The starting design is a 71-residue minibinder that lays its β-strands against a helix of an allophanate hydrolase protein from Salinisphaera (the target sequence may be a single domain). Every structure and binding outcome described here is computed, not measured.

Target sequence: MVTAKTTAFFICGSALSGQPDHHTLGEARFVKAVRTAALYRLYDANDGWHPAIRPAQAGETGIAIPGEVYALSEAQLVALLASEPPDLVRSSVALDNGETITAMLCPQATIDEKGWPDISHYDGWAAYKAAPHNDAGDTMP

Starting binder sequence: SYKGLTVEEVREVVKKYLPDYRLIQVKDVLGIFDPDGELLFMGNVNIPKQYDRFLKFLEKLVEREQRRAAQ

Here is the predicted structure of the unmutated complex.
């Protein structure tokens, strides 16, 4: 059976299993749960709507962001990217096993302009959303 | 200039000039993939700014491929 080409795509936010936008992945094949390398920072974008991640800068502590990898057909990739918030940019992340994989990042300039809070002290988006008082721009330390 | 092309005309352009590329449409969104399976560009055909940018990208891609073929 000839299989269509797929793109492995790292999901770390509202499309995760158990999160509100998981359905946007449709029938995309779940591959594995993973963590990024400890090279990223995590932000609460748009008052808890979705995460924004960026590479940690020199001298900044990065965290390993937990997420899920899905195998996306060409049509699934187009649909997913069309559904992504406009401030996020298709790029890639390093996983903790050294693999590089497609993911949505957010430019630091955008995060600074928007004033989104850094939530890197949580172990990923799901943990942040499950935390007490996590509604509409939680100001946790 | 590719400004104003319909989606069907875009399909014919890709078929003629980019036969190893794949044009994918999901609802109102077009995406174009290169022969290696990389998504090069996409845009919503019903959002004029996005579709104009898609058509400009397509025109440049065809020109680039034609220059490569001539070398």
């Amino acid at each position: 059976m000839v299989t269509a080409k797929t793109t492995a795509f790292f999901i770390c936010g509202s499309a995760l299993s158990g999160q509100p936008d998981h359905h946007t992945l449709g029938e995309a094949r779940f591959v594995k749960a993973v963590r990024t390398a400890a090279l990223y920072r995590l932000y609460d974008a748009n008052d808890g709507w979705h995460p924004a991640i960026r590479p940690a800068q020199a001298g900044e502590t990065g965290i390993a962001i937990p997420g899920e990898v899905y195998a996306l057909s060409e049509a699934q990739l187009v649909a997913l990217l069309a559904s992504e918030p406009p401030d996020l940019v298709r790029s890639s992340v390093a996983l903790d096993n050294g693999e590089t994989i497609t993911a949505m990042l957010c430019p630091q300039a955008t995060i600074d302009e928007k004033g989104w809070p850094d939530i890197s002290h949580y172990d990923g988006w799901a943990a942040y959303k499950a935390a007490p008082h996590n509604d509409a721009g939680d100001t946790m330390p | 200039s590719y400004k104003g092309l319909t989606v069907e005309e875009v399909r014919e352009v890709v078929k003629k000039y980019l036969p190893d590329y794949r044009l994918i449409q999901v609802k109102d969104v077009l995406g174009i993939f290169d022969p290696d399976g990389e998504l090069l560009f996409m845009g919503n055909v019903n959002i004029p700014k996005q579709y104009d940018r898609f058509l400009k990208f397509l025109e440049k891609l065809v020109e680039r491929e034609q220059r490569r073929a001539a070398q």

The target helix presents E74, A75, L77, V78, L81 and A82, with K5 and R90 on nearby loops. On the binder's first strand, R22 forms a salt bridge with E74, I24 rests on A75, and V26 on A75 and V78. On the second, V29 meets V78, while F33 covers E74, L77 and V78. In the following loop, the backbone of D36 hydrogen-bonds to K5, and L39 lies against L77 and R90, with a backbone hydrogen bond to the latter. M42, on the third strand, contacts L81 and A82.

Each step makes substitutions in the binder and is compared with the baseline, the best design up to that point.

Step 1 is F57->E, and predicted affinity increases. The position lies in the binder's second helix, where neither side chain keeps in contact with the target. Trading an aromatic ring for a carboxylate may act through the binder's own fold or charge, but the contacts do not explain the gain. E57 joins the baseline.

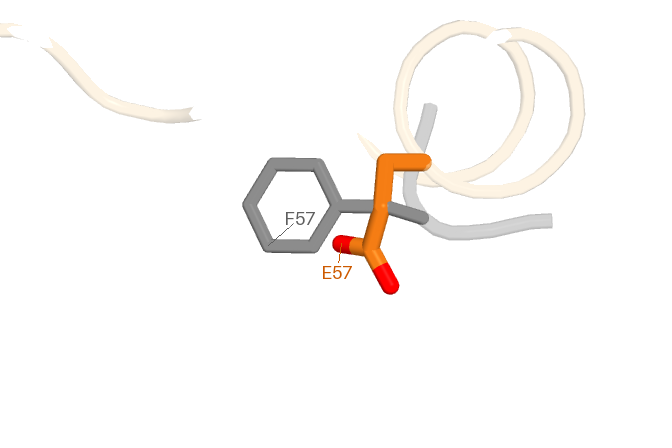
F57->E, with no target residue near enough to draw; in the close-ups the old side chain is gray, the new one orange and target residues blue. Throughout, dashed lines are the polar contacts of just the one model drawn; the text counts only contacts that most of the models share.

In step 2, Y2->F leaves predicted binding about the same. The substitution removes a hydroxyl from a loop residue that has no lasting target contact in either form. Elsewhere, the backbone bond from binder D36 to target K5, which comes and goes between models, reappears. The baseline keeps Y2.

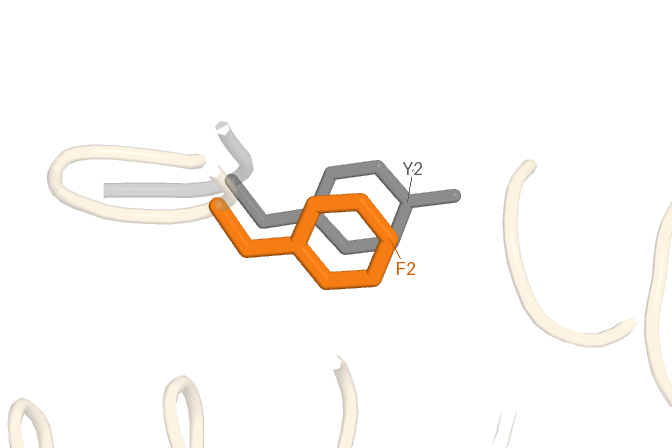
Y2->F, with no target residue close enough to show.

Step 3, F33->Y, is computed to be strongly unfavorable. F33 sits against target E74, L77 and V78, whereas the tyrosine variant has no reliable docked position. The added hydroxyl probably lacks room or a hydrogen-bonding partner on this largely nonpolar patch. F33 stays.

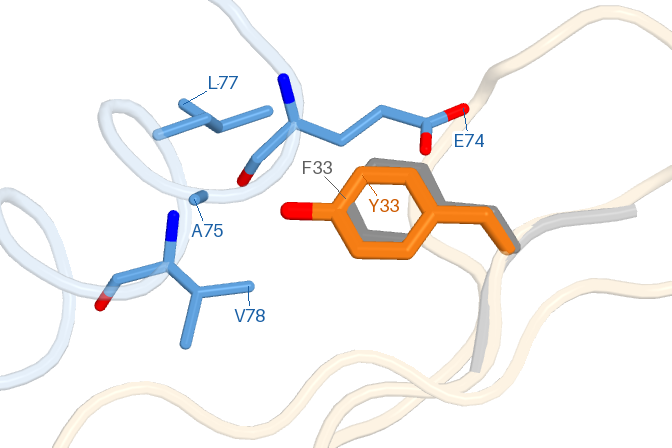
F33->Y, overlaid on the earlier design's pose, with target E74, A75, L77 and V78.

With R22->G + D36->Y + L39->M in step 4, predicted binding is much weaker. Glycine gives up both the packing and the salt bridge that R22 has with target E74. Y36 only grazes K5, as D36 does in the baseline. M39 keeps its hold on R90 but shifts from L77 to L81, and binder I24 picks up V78. The lost salt bridge is a plausible cause, though the substitutions cannot be separated here. None is kept.

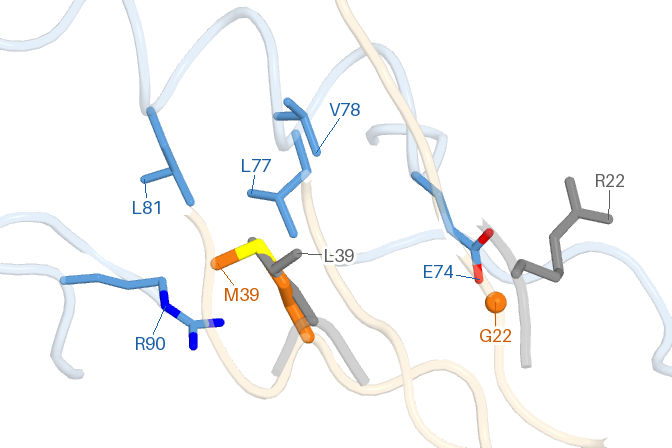
L39->M and R22->G, with target E74, L77, V78, L81 and R90.

Step 5 makes E38->P, and the modelled interaction gets weaker. In the baseline, this loop glutamate forms a salt bridge with target K5, while proline makes no stable contact. Losing the charge pair likely matters, and proline may also constrain the loop. E38 is retained.

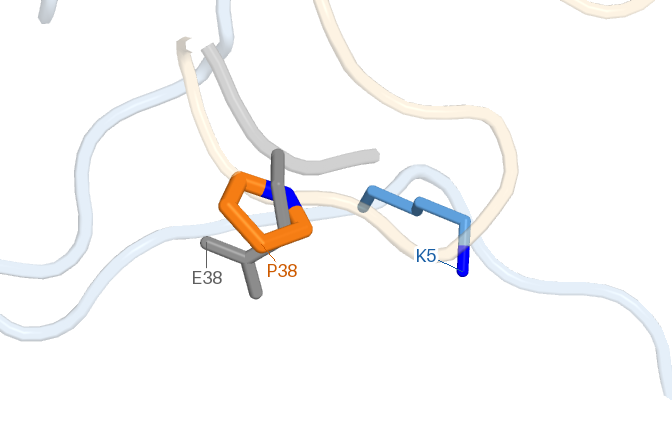
E38->P, beside target K5.

In step 6, V29->A + G31->S + F33->S is predicted to destabilize the complex severely. All three lie on the second strand, where V29 contacts target V78 and A82, G31 brushes V78, and F33 spans E74, L77 and V78. The variant cannot be placed on the target with confidence. Replacing the large ring with a small polar group is a likely contributor, but no single substitution is isolated. The baseline is unchanged.

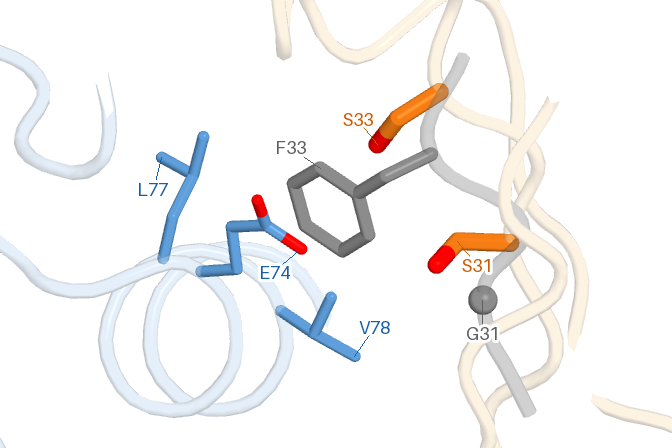
F33->S and G31->S, with target E74, L77 and V78.

Step 7, R53->E, is computed to be roughly neutral. It reverses a charge on the binder's second helix, and neither residue engages the target. Adding negative charge to this helix therefore does not seem to be a general route to improvement. R53 remains.

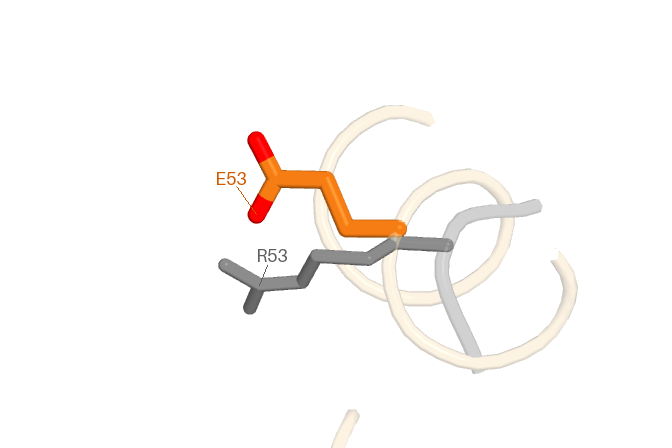
R53->E, with no target residue within drawing range.

For V26->Y in step 8, predicted affinity decreases sharply. Valine fits against target A75 and V78, and with tyrosine the prediction settles on no dependable binding mode. A large ring probably cannot fit where the strand runs so close to the helix. The baseline keeps V26.

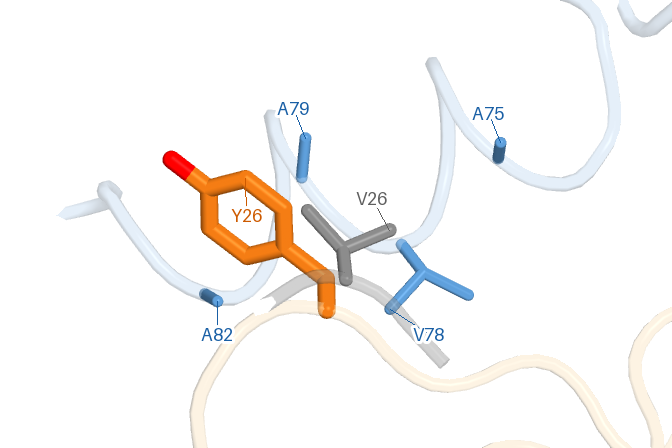
V26->Y, with target A75, V78, A79 and A82.

Step 9 is M42->N, and predicted binding is weaker. The baseline's methionine reaches target V78, L81 and A82. The shorter, polar asparagine retains only L81 from that patch and adds a hydrogen bond to R90. Binder I24 gains V78 while V26 loses A75. The new bond apparently does not repay the lost nonpolar contact, and M42 stays.

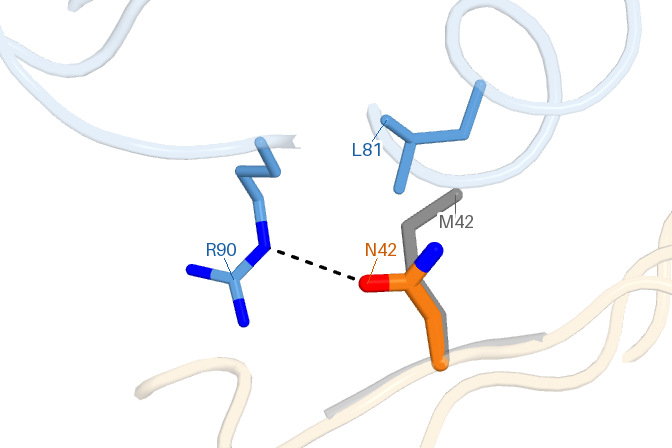
M42->N, with the old binder overlaid on the new pose, beside target L81 and R90.

In step 10, V29->A is predicted to stabilize the complex. Alanine only skims target V78 and A82, which valine contacts fully, but binder I24 gains V78 and the backbone bond from D36 to K5 returns. The smaller side chain may let the sheet settle differently on the helix. This also suggests that A29 alone does not account for the outcome of step 6. A29 enters the baseline alongside E57.

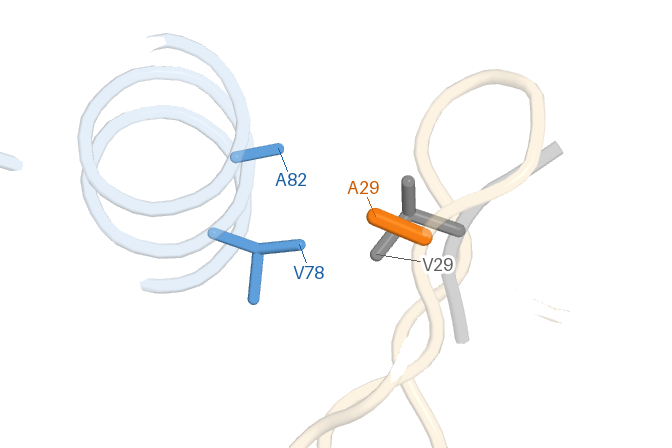
V29->A, facing target V78 and A82.

Step 11, M42->E, makes the modelled interaction much weaker. Glutamate keeps target L81, gives up A82 and forms a salt bridge with R90. Binder A29 closes onto V78, but packing is lost between R22 and E74, V26 and V78, and F33 and L77. On this baseline, the new charge pair seems to come at the cost of the fit along the rest of the helix. The substitution is not adopted.

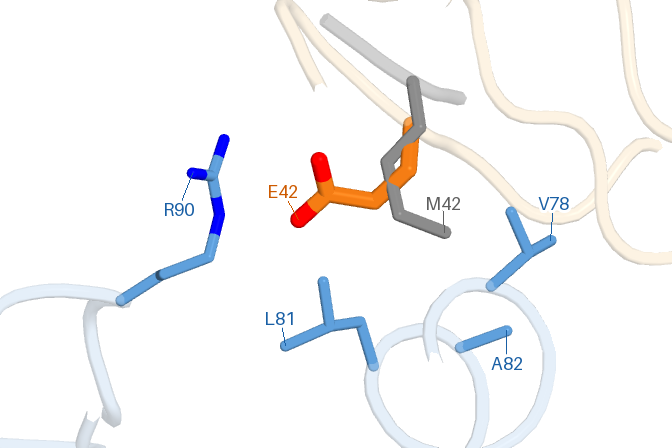
M42->E, with target V78, L81, A82 and R90.

Step 12 tries A29->G, which is computed to be highly unfavorable. Like alanine, glycine makes only glancing contact with target V78 and A82, and binder M42 gains V78, so the contacts say little about the drop. Glycine is a poor β-strand former and may loosen the sheet. The baseline retains A29.

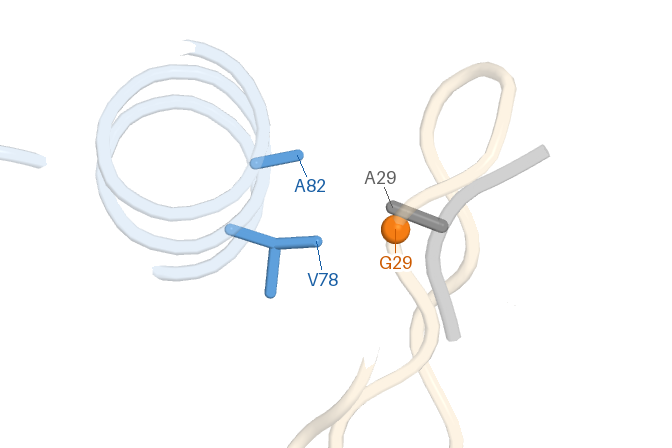
A29->G, facing target V78 and A82.

With D36->E + M42->E + R67->K in step 13, predicted affinity decreases greatly. E36 loses the backbone bond to target K5, and position 67, on the second helix, stays clear of the interface. E42 again contacts L81 and pairs with R90 while leaving A82. Binder A29 gains V78, but R22 and I24 lose their packing on E74, and F33 on L77. The resemblance to step 11 points to E42 in this setting as the main cause. All three are discarded.

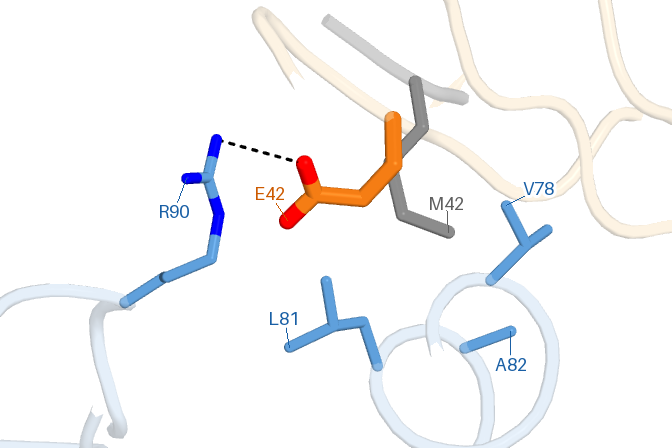
M42->E from step 13, with target V78, L81, A82 and R90.

In step 14, T6->S + A29->V + M42->E is computed to be favorable. Loop position 6 has no steady target contact before or after. The restored V29 lies against target V78, L81 and A82, and E42 contacts L81 and both packs against R90 and forms a salt bridge with it. Binder V26 loses A75 and D36 loses its bond to K5, but R22 and F33 keep their packing.

The design differs from that of step 11 only at positions 6 and 29. A reasonable inference is that valine covers the nonpolar surface that methionine vacates, letting glutamate pair with R90 without upsetting the fit, although a role for S6 cannot be excluded. The baseline now carries S6, V29, E42 and E57.

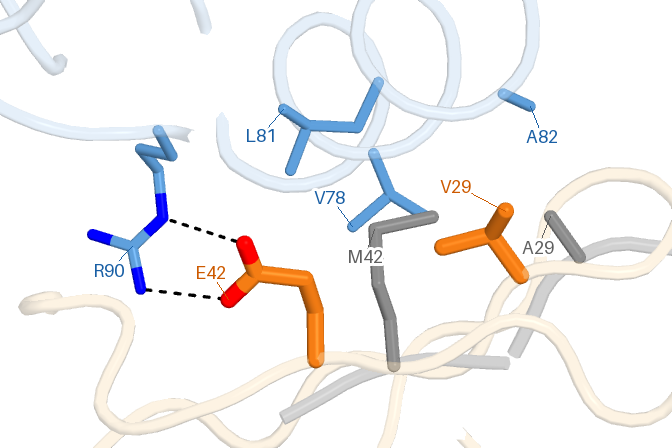
M42->E and A29->V, with target V78, L81, A82 and R90.

Step 15 is L39->Q, and predicted binding is far weaker. Leucine rests on target L77 and R90, whereas the glutamine variant yields no trustworthy pose. A polar amide is probably a poor partner for L77 and the aliphatic stem of the arginine. L39 stays.

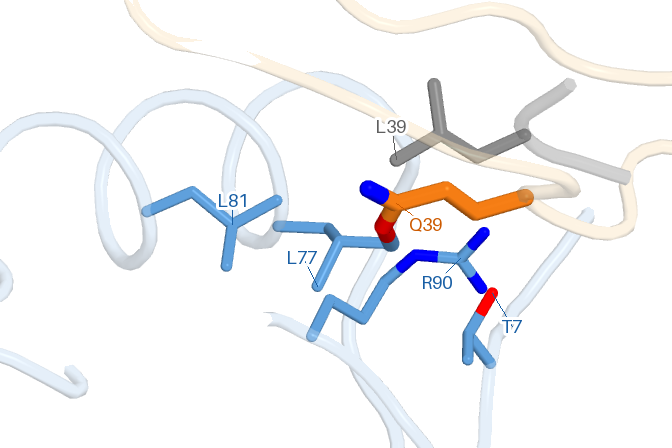
L39->Q, with target T7, L77, L81 and R90.

In step 16, V26->T is predicted to destabilize the complex markedly. Threonine keeps valine's contacts with target V78 and A79 and even adds A82. The two side chains have nearly the same shape, so the likely cost is burying a hydroxyl against nonpolar residues. With step 8, this suggests that the position needs to be both compact and hydrophobic. V26 is kept.

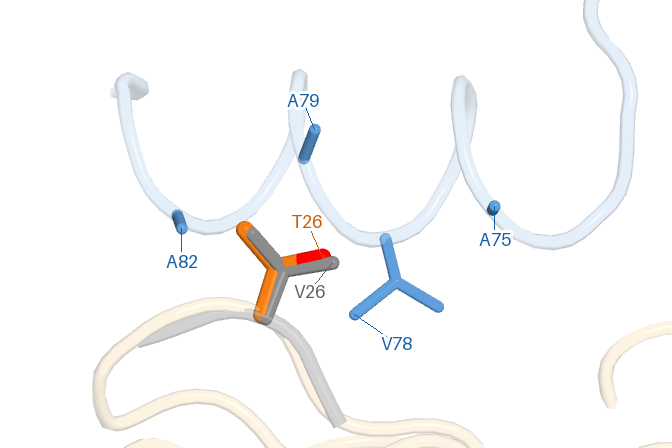
V26->T, with target A75, V78, A79 and A82.

With L40->D in step 17, the modelled interaction gets far weaker. L40, on the third strand, makes only marginal contact with target R90, and the aspartate variant has no confident placement. So slight a contact does not explain the loss. Aspartate is poorly suited to strands and may disturb the structure that positions binder L39 and E42. The baseline keeps L40.

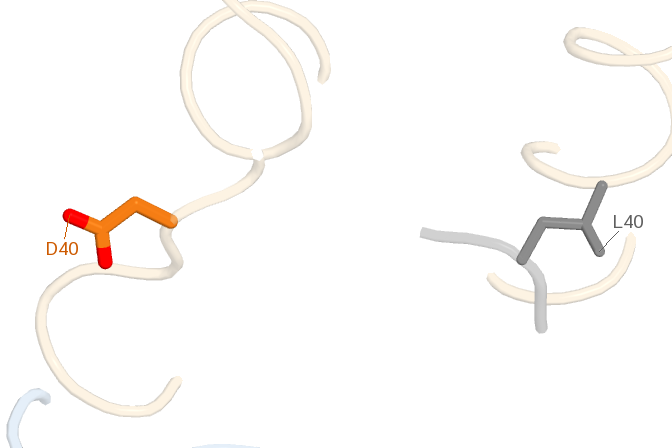
L40->D, overlaid on the earlier design's pose, with no target residue near enough to draw.

Step 18, L39->M, leaves predicted affinity essentially unchanged. Methionine preserves the contacts with target L77 and R90 and extends to L81. Set beside glutamine, it suggests that hydrophobic character matters more here than exact shape. It also makes M39 a less likely cause of the loss in step 4, though that baseline was different. L39 remains.

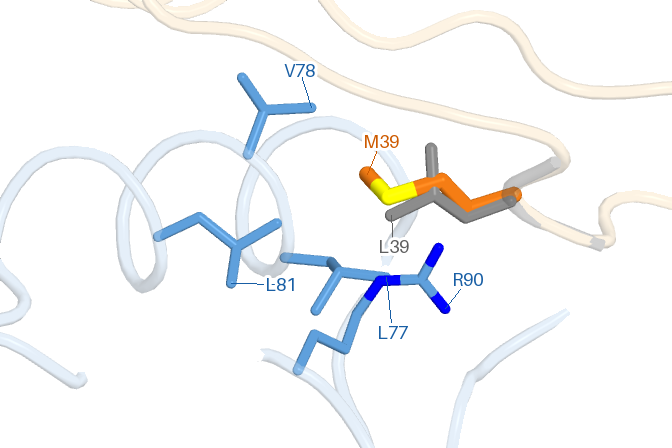
L39->M, with target L77, V78, L81 and R90.

For D36->E in step 19, predicted binding holds about level. Both acidic side chains only brush target K5, so the extra length brings no new interaction. This fits the view that E36 is not the main cause of the loss in step 13. D36 stays.

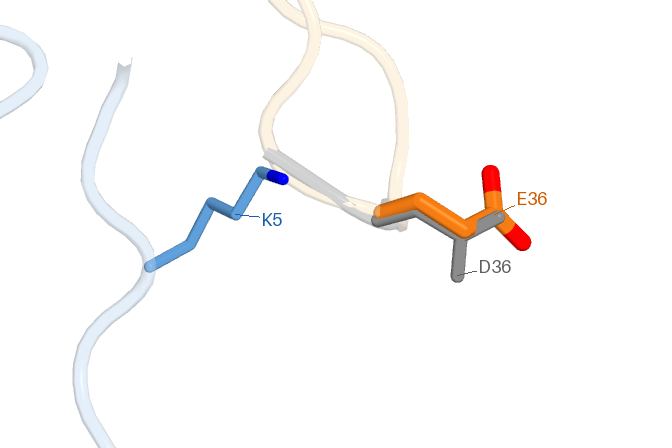
D36->E, beside target K5.

The best design overall is that of step 14, which differs from the start by T6->S + M42->E + F57->E. Its predicted binding is much stronger than the starting design's, and its interface is modelled with confidence.

Final binder sequence: SYKGLSVEEVREVVKKYLPDYRLIQVKDVLGIFDPDGELLFEGNVNIPKQYDRFLKELEKLVEREQRRAAQ

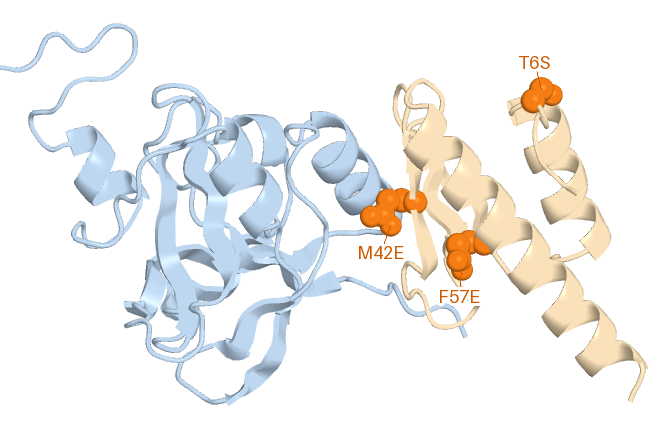
The whole final complex, with the target in pale blue, the binder in pale orange and the side chains that differ from the start as orange spheres.

Against this target, the predictions favor a nonpolar sheet face over the helix around V78, with complementary charges at its edges. Binder I24 contacts V78, and V26 contacts V78 and A79, where a compact hydrophobic side chain is preferred. F33 supplies an unsubstituted ring across E74, L77 and V78, and position 39 takes leucine or methionine against L77 and R90. At the edges, R22 pairs with target E74, though it is never tested alone, and E38 is preferred to proline near K5.

Positions 29 and 42 are best chosen together. Alanine at 29 is favored alongside M42, but the best predicted design has V29 covering V78, L81 and A82 while E42 pairs with R90. Away from the interface, E57 is favored for reasons the contacts do not reveal. The predictions argue against tyrosine or threonine at 26, glycine at 29, tyrosine at 33, glutamine at 39, aspartate at 40, asparagine at 42, and E42 combined with A29.